Researcher: The target is a VOC family protein from Actinomycetes, possibly a single domain of it: MRLYVPDADAVHRRAVEAGGTSVTKVTHLFFGDRVGRVRDPFGNLYWIQTHIEDVSEEELERRLADPEFVKAMEYVQSADFFPGRER

The starting minibinder is: PPLTKESVDRAKRFLEVLRDQVEDPRAIAEIFRRAFRTAIFLLEQTEDPEVRRRVIELRFFIQRFIKRD

Co-folded model of the target and the binder:
Amino acid sequence: MRLYVPDADAVHRRAVEAGGTSVTKVTHLFFGDRVGRVRDPFGNLYWIQTHIEDVSEEELERRLADPEFVKAMEYVQSADFFPGRER
Amino acid sequence: PPLTKESVDRAKRFLEVLRDQVEDPRAIAEIFRRAFRTAIFLLEQTEDPEVRRRVIELRFFIQRFIKRD
Repeated sequence: MRLYVPDADAVHRRAVEAGGTSVTKVTHLFFGDRVGRVRDPFGNLYWIQTHIEDVSEEELERRLADPEFVKAMEYVQSADFFPGRER
Repeated sequence: PPLTKESVDRAKRFLEVLRDQVEDPRAIAEIFRRAFRTAIFLLEQTEDPEVRRRVIELRFFIQRFIKRD
């Protein structure tokens, strides 16, 4: 479930303090939002999101080619568990 | 994690955080509808009377909020 809040960093922190579980830390994504995932004590998943900046079409294209933004997007979309994969 | 009195109490506090911070009333209503379905499911999955009582109390809390929408 996607939730728009005034301060995703504060909400994510407070939700975890209240008994939720962090699935992904709040991360700045290529489209100008900060996004984190929390799971409530029942296992429901929430996307916590705040709009930080407006991003031009030109900058979006540049960011989509930027490895750091690609990694950030992969992180935020990652599975909330990794079944035993070792390095 | 296992369903306990403490985990039900944490779920209520978690819902209160989201209610206070989420701006969109339709999103708030959807959060609470999902929590209501979860509470019904948990009552079907537990036989511990103390846990059941806490889930019933949580369900009443959720239901009153949904009706206010």

Modeller: All structures and outcomes here are computed, not measured, with each effect drawn from a comparison of predicted interfaces.

Researcher: What does Q21D do in the binder's first helix?

Modeller: Predicted binding stays about level, so the starting design remains the baseline. Gln21 rests against the target's Val11. Aspartate keeps that contact and adds a salt bridge to the target's Arg14. Aspartate is costly to strip of water and less suited to a helix, which may cancel the gain.

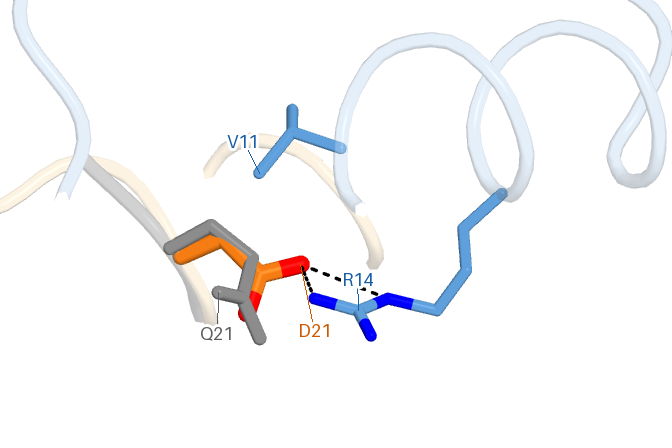
Q21D beside the target's Val11 and Arg14, with the old side chain gray, the new one orange and target residues blue. Each close-up shows one of several predicted models, with close polar atoms joined by dashes; some don't hold up in repeat predictions, and the text doesn't count them.

Researcher: And A27E, in the second helix?

Modeller: This variant is expected to bind much as the baseline does, and it is set aside. Ala27 only grazes the target's Met1 and Leu3. The longer glutamate lies against Leu3 and hydrogen-bonds to the backbone of the target's Tyr4, but the extra contact brings no clear benefit.

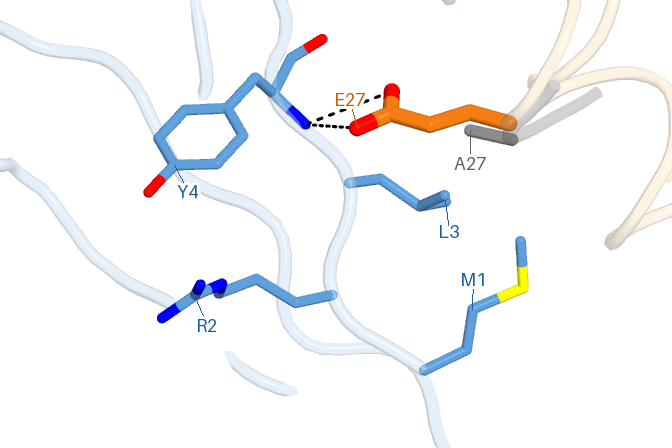
A27E with the target's Met1, Arg2, Leu3 and Tyr4.

Researcher: What about F14Y, in the first helix?

Modeller: It is expected to be a weaker binder, so Phe14 stays. That ring sits among the target's Ala15, Gly20, Val38, Arg39, Asp40, Pro41 and Tyr46. With tyrosine, the binder can no longer be placed reliably. The site may lack room or a partner for the added hydroxyl.

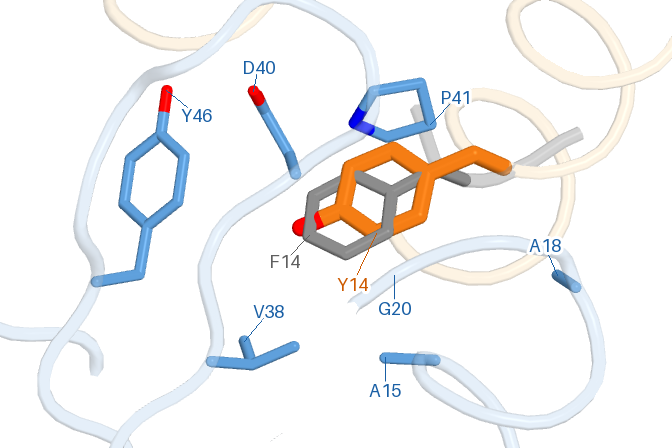
F14Y among the target's Ala15, Ala18, Gly20, Val38, Asp40, Pro41 and Tyr46.

Researcher: How does I31D fare in the second helix?

Modeller: A weaker binder is expected, and the edit is dropped. Ile31 covers the target's Met1, Leu3 and Tyr46, a largely hydrophobic patch of strand. The variant has no dependable docked position, probably because aspartate removes nonpolar surface and puts a charge against that patch.

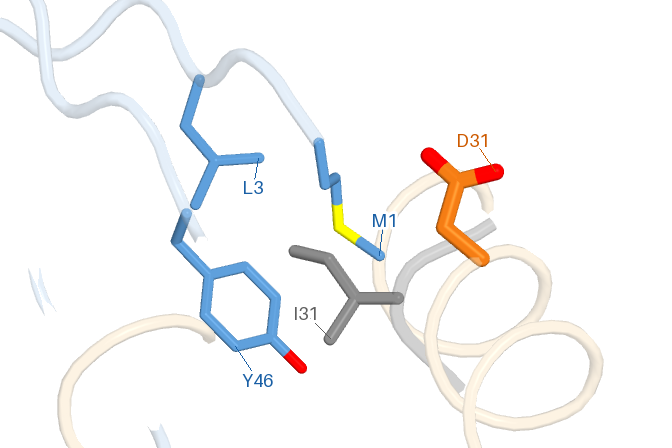
I31D facing the target's Met1, Leu3 and Tyr46.

Researcher: What happens with F14W?

Modeller: Tryptophan is expected to make a weaker binder, and again the complex is uncertain. Both larger aromatics fall short, which suggests that the pocket between the target's Ala15 and Pro41 fits phenylalanine closely. The baseline keeps Phe14.

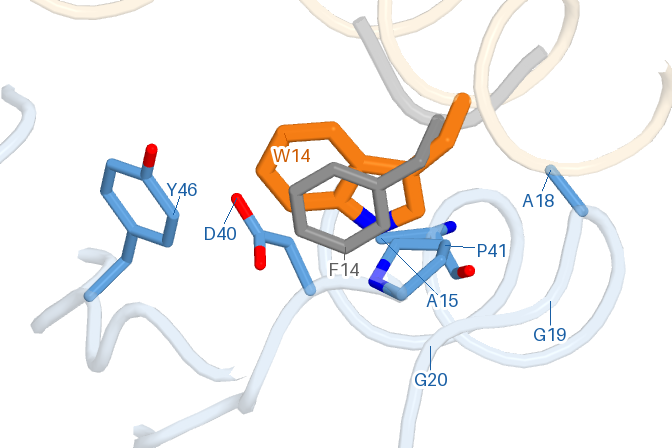
F14W with the target's Ala15, Ala18, Gly19, Gly20, Asp40, Pro41 and Tyr46.

Researcher: And A27P?

Modeller: The expectation is a weaker binder, so Ala27 remains. No reliable binding arrangement emerges. Alanine contributes little contact and glutamate is tolerated, so the backbone is the likelier cause. Proline lacks an amide hydrogen and may distort the second helix near the target's Met1 and Leu3.

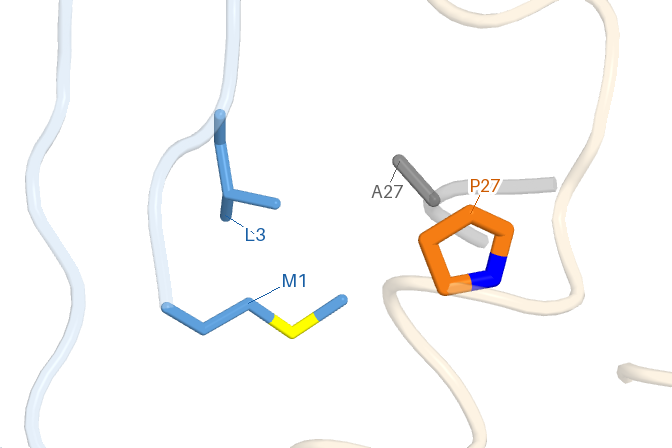
A27P laid onto the earlier design's pose, near the target's Met1 and Leu3.

Researcher: What does R10K do in the first helix?

Modeller: Little change in binding is predicted, and the baseline stands. Arg10 lies against Gly19 in a target loop, and so does lysine. Both are long and positively charged, and they appear interchangeable here.

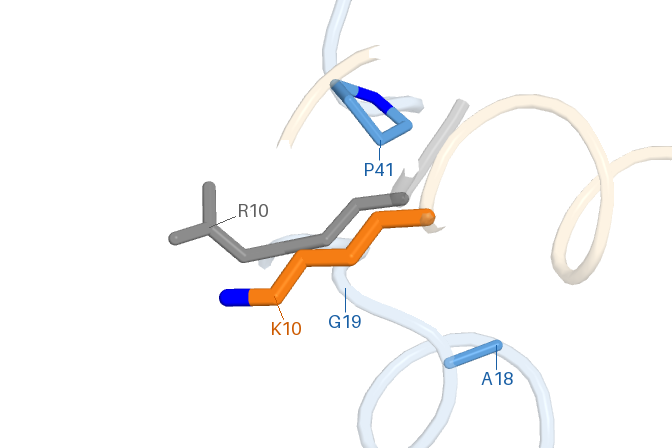
R10K near the target's Ala18, Gly19 and Pro41.

Researcher: And R10Q?

Modeller: This variant is expected to be a stronger binder and becomes the baseline. Glutamine meets the target's Gly19 just as arginine does, so the contacts don't explain the gain. A shorter, neutral, still polar side chain may sit more comfortably by this loop.

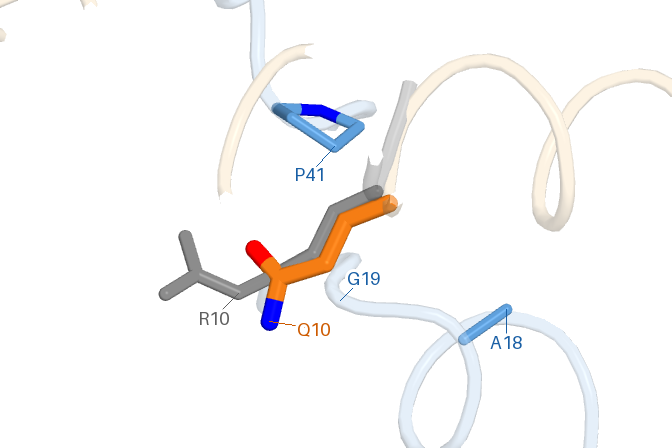
R10Q near the target's Ala18, Gly19 and Pro41.

Researcher: What about Q10L?

Modeller: Leucine is expected to give a weaker binder, so Gln10 is kept. The contact with the target's Gly19 gives way to an uncertain placement of the whole binder. Arginine, lysine and glutamine all have polar tips, so a branched, wholly nonpolar group may be ill suited to the loop's backbone.

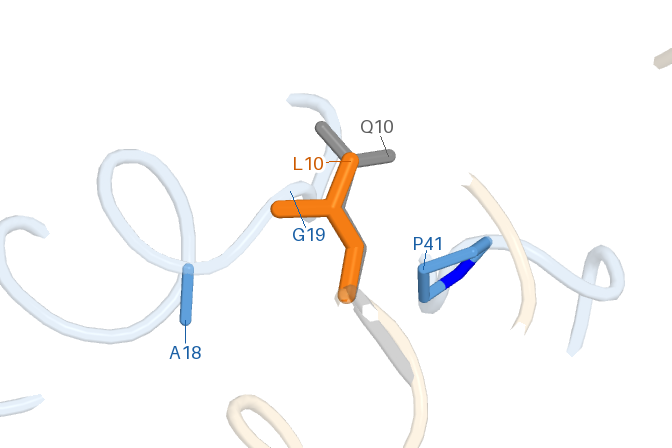
Q10L near the target's Ala18, Gly19 and Pro41.

Researcher: How does Q21R compare?

Modeller: A stronger binder is expected, and Arg21 joins Gln10 in the baseline. Arginine keeps glutamine's contact with the target's Val11 and also lies along the target's Arg14. That brings like charges together, but arginines can stack their flat ends, and the added packing may outweigh the repulsion.

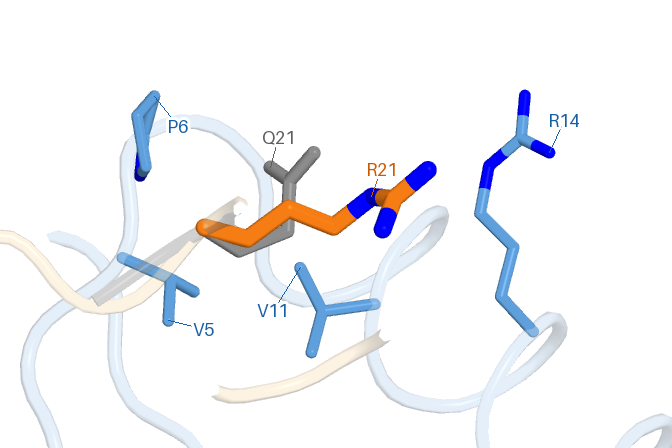
Q21R with the target's Val5, Pro6, Val11 and Arg14.

Researcher: What about R21D from there?

Modeller: It is expected to be a weaker binder, and Arg21 stays. Aspartate touches the target's Val5 and Val11 and forms the salt bridge with Arg14, while the binder's Val17 gains contact with the target's Ala15. Even so, a long side chain lying along Arg14 seems worth more than an opposite charge.

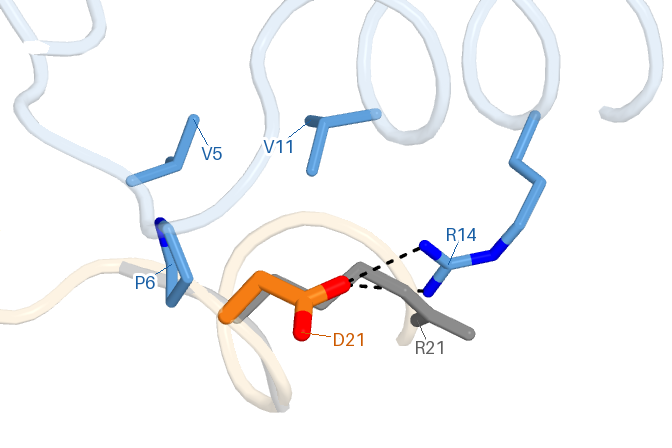
R21D with the target's Val5, Pro6, Val11 and Arg14.

Researcher: What does A11Y do in the first helix?

Modeller: The variant is expected to be a much stronger binder, and it is the new baseline. Ala11 touches the target's Pro41 and Phe42. Tyrosine keeps both and reaches Asp40, and its broad ring plausibly covers this loop far better than a methyl group can.

The surroundings adjust too. The binder's Pro1, Ser7 and Arg34 gain contacts with the target's Pro41, Phe42 and Asn44 respectively, while the binder's Leu58 loses touch with Phe42.

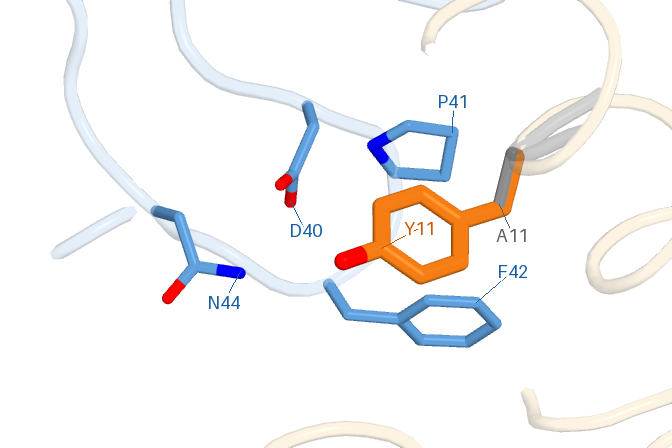
A11Y with the target's Asp40, Pro41, Phe42 and Asn44.

Researcher: And R34H, in the second helix?

Modeller: Expect a much weaker binder, so Arg34 is retained. In the baseline it lies against the target's Met1, Asn44 and Tyr46 and hydrogen-bonds to the backbone of Leu45. Histidine keeps only Met1, probably because it is too short to reach the rest. The binder's Glu23 also loses its contacts with the target's Tyr4 and Val5, including a hydrogen bond between backbones.

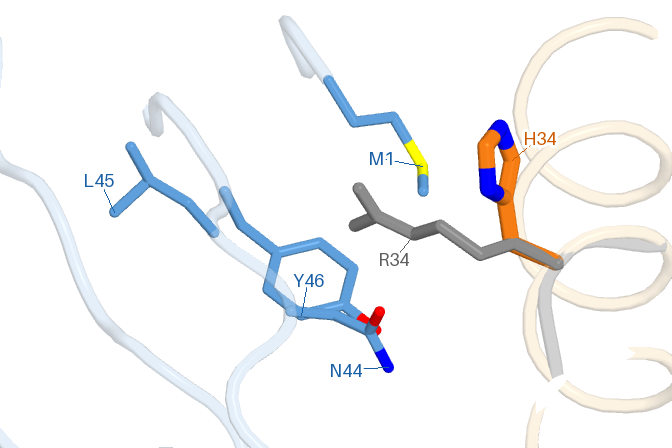
R34H with the target's Met1, Asn44, Leu45 and Tyr46.

Researcher: What happens with Y11D?

Modeller: Aspartate is expected to make a far weaker binder, and Tyr11 stays. The variant cannot be docked with confidence. It gives up the ring that covers the target's Pro41 and Phe42, and it would likely bring a negative charge close to Asp40.

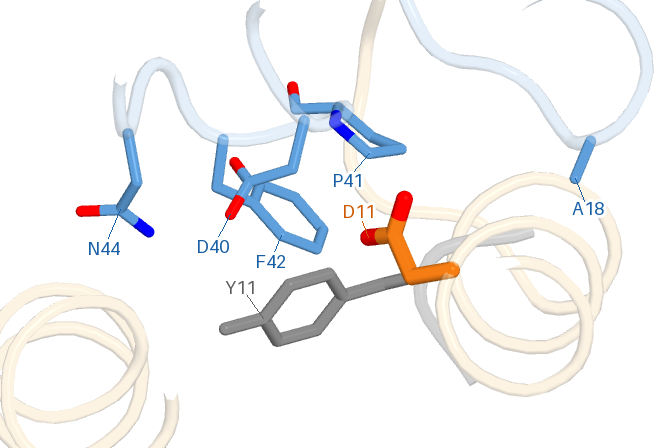
Y11D laid onto the earlier design's pose, with the target's Ala18, Asp40, Pro41, Phe42 and Asn44.

Researcher: How about E23P, in the loop after the first helix?

Modeller: Predicted binding is about the same, and the baseline keeps Glu23. That residue touches the target's Tyr4, Val5 and Pro6, with a backbone hydrogen bond to Tyr4. Proline retains only Pro6, and the binder's Arg34 loses contact with the target's Tyr46. These contacts seem dispensable, unless a stiffer loop makes up for them.

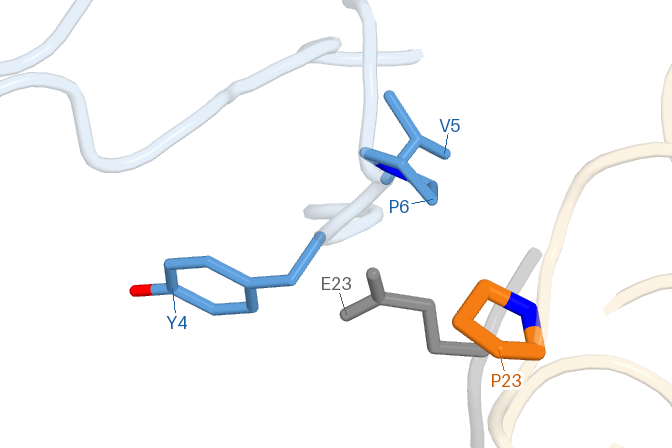
E23P beside the target's Tyr4, Val5 and Pro6.

Researcher: What does R21D do with Tyr11 in place?

Modeller: Here it is expected to be a much weaker binder, so Arg21 remains. Aspartate again touches the target's Val11 and pairs with Arg14, in place of arginine's packing. The binder's Glu23 also loses its hold on the target's Tyr4 and Val5. Since E23P sheds those contacts at little cost, their loss alone is unlikely to explain the drop.

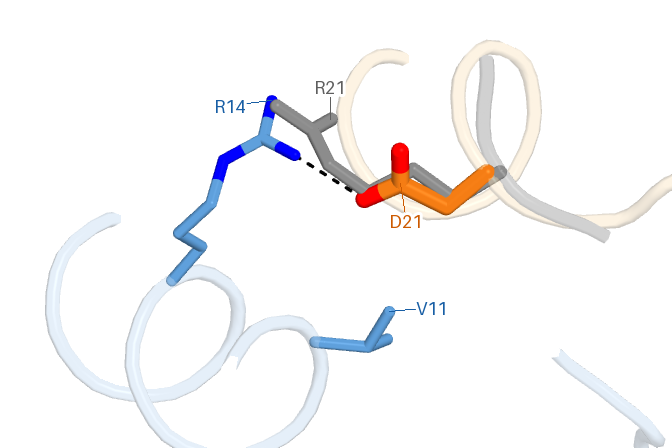
R21D beside the target's Val11 and Arg14.

Researcher: And V8F, in the first helix?

Modeller: Neither a stronger nor a weaker binder is expected, so Val8 stays. Valine only brushes the target's Phe42, whereas phenylalanine rests against it. The binder's Pro1 shifts from the target's Pro41 to Phe42. With Tyr11 already covering that loop, another ring may have little to add.

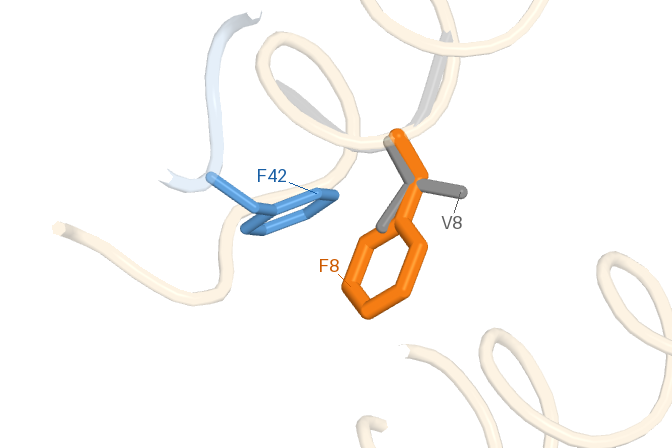
V8F beside the target's Phe42.

Researcher: Which design is best overall?

Modeller: The one carrying R10Q/A11Y/Q21R. It has a confidently predicted interface and is expected to be a much stronger binder than the start. Its sequence is: PPLTKESVDQYKRFLEVLRDRVEDPRAIAEIFRRAFRTAIFLLEQTEDPEVRRRVIELRFFIQRFIKRD

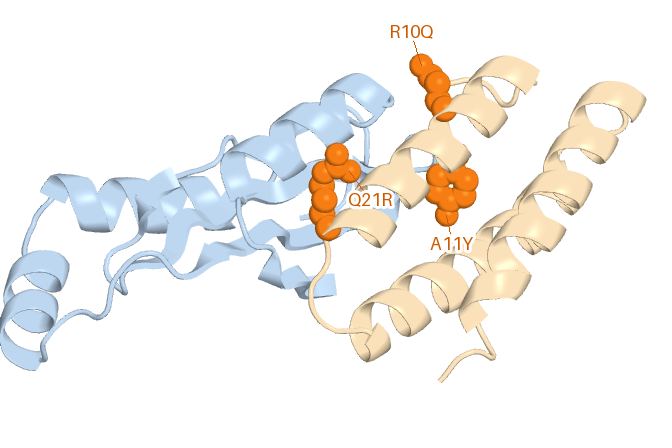
The whole final complex, with the target pale blue, the binder pale orange and side chains that differ from the start as orange spheres.

Researcher: So what does this target want from a binder?

Modeller: The predictions favor two aromatic anchors on the binder's first helix: Phe14 in the pocket lined by the target's Ala15, Val38, Pro41 and Tyr46, and Tyr11 across the loop from Asp40 to Phe42. On the second helix, they favor hydrophobic Ile31 against the target's Met1 and Leu3, and the long Arg34 reaching the backbone of the target's Leu45. Neutral, polar Gln10 suits the target's Gly19, and Arg21 suits its Val11 and Arg14 despite the like charge.

They disfavor larger rings at binder position 14, aspartate at 11 or 31, leucine at 10, proline at 27 and histidine at 34. Trading Arg21 for a salt-bridging aspartate is also predicted to weaken binding, and extra contacts from positions 8 and 27 bring no clear gain.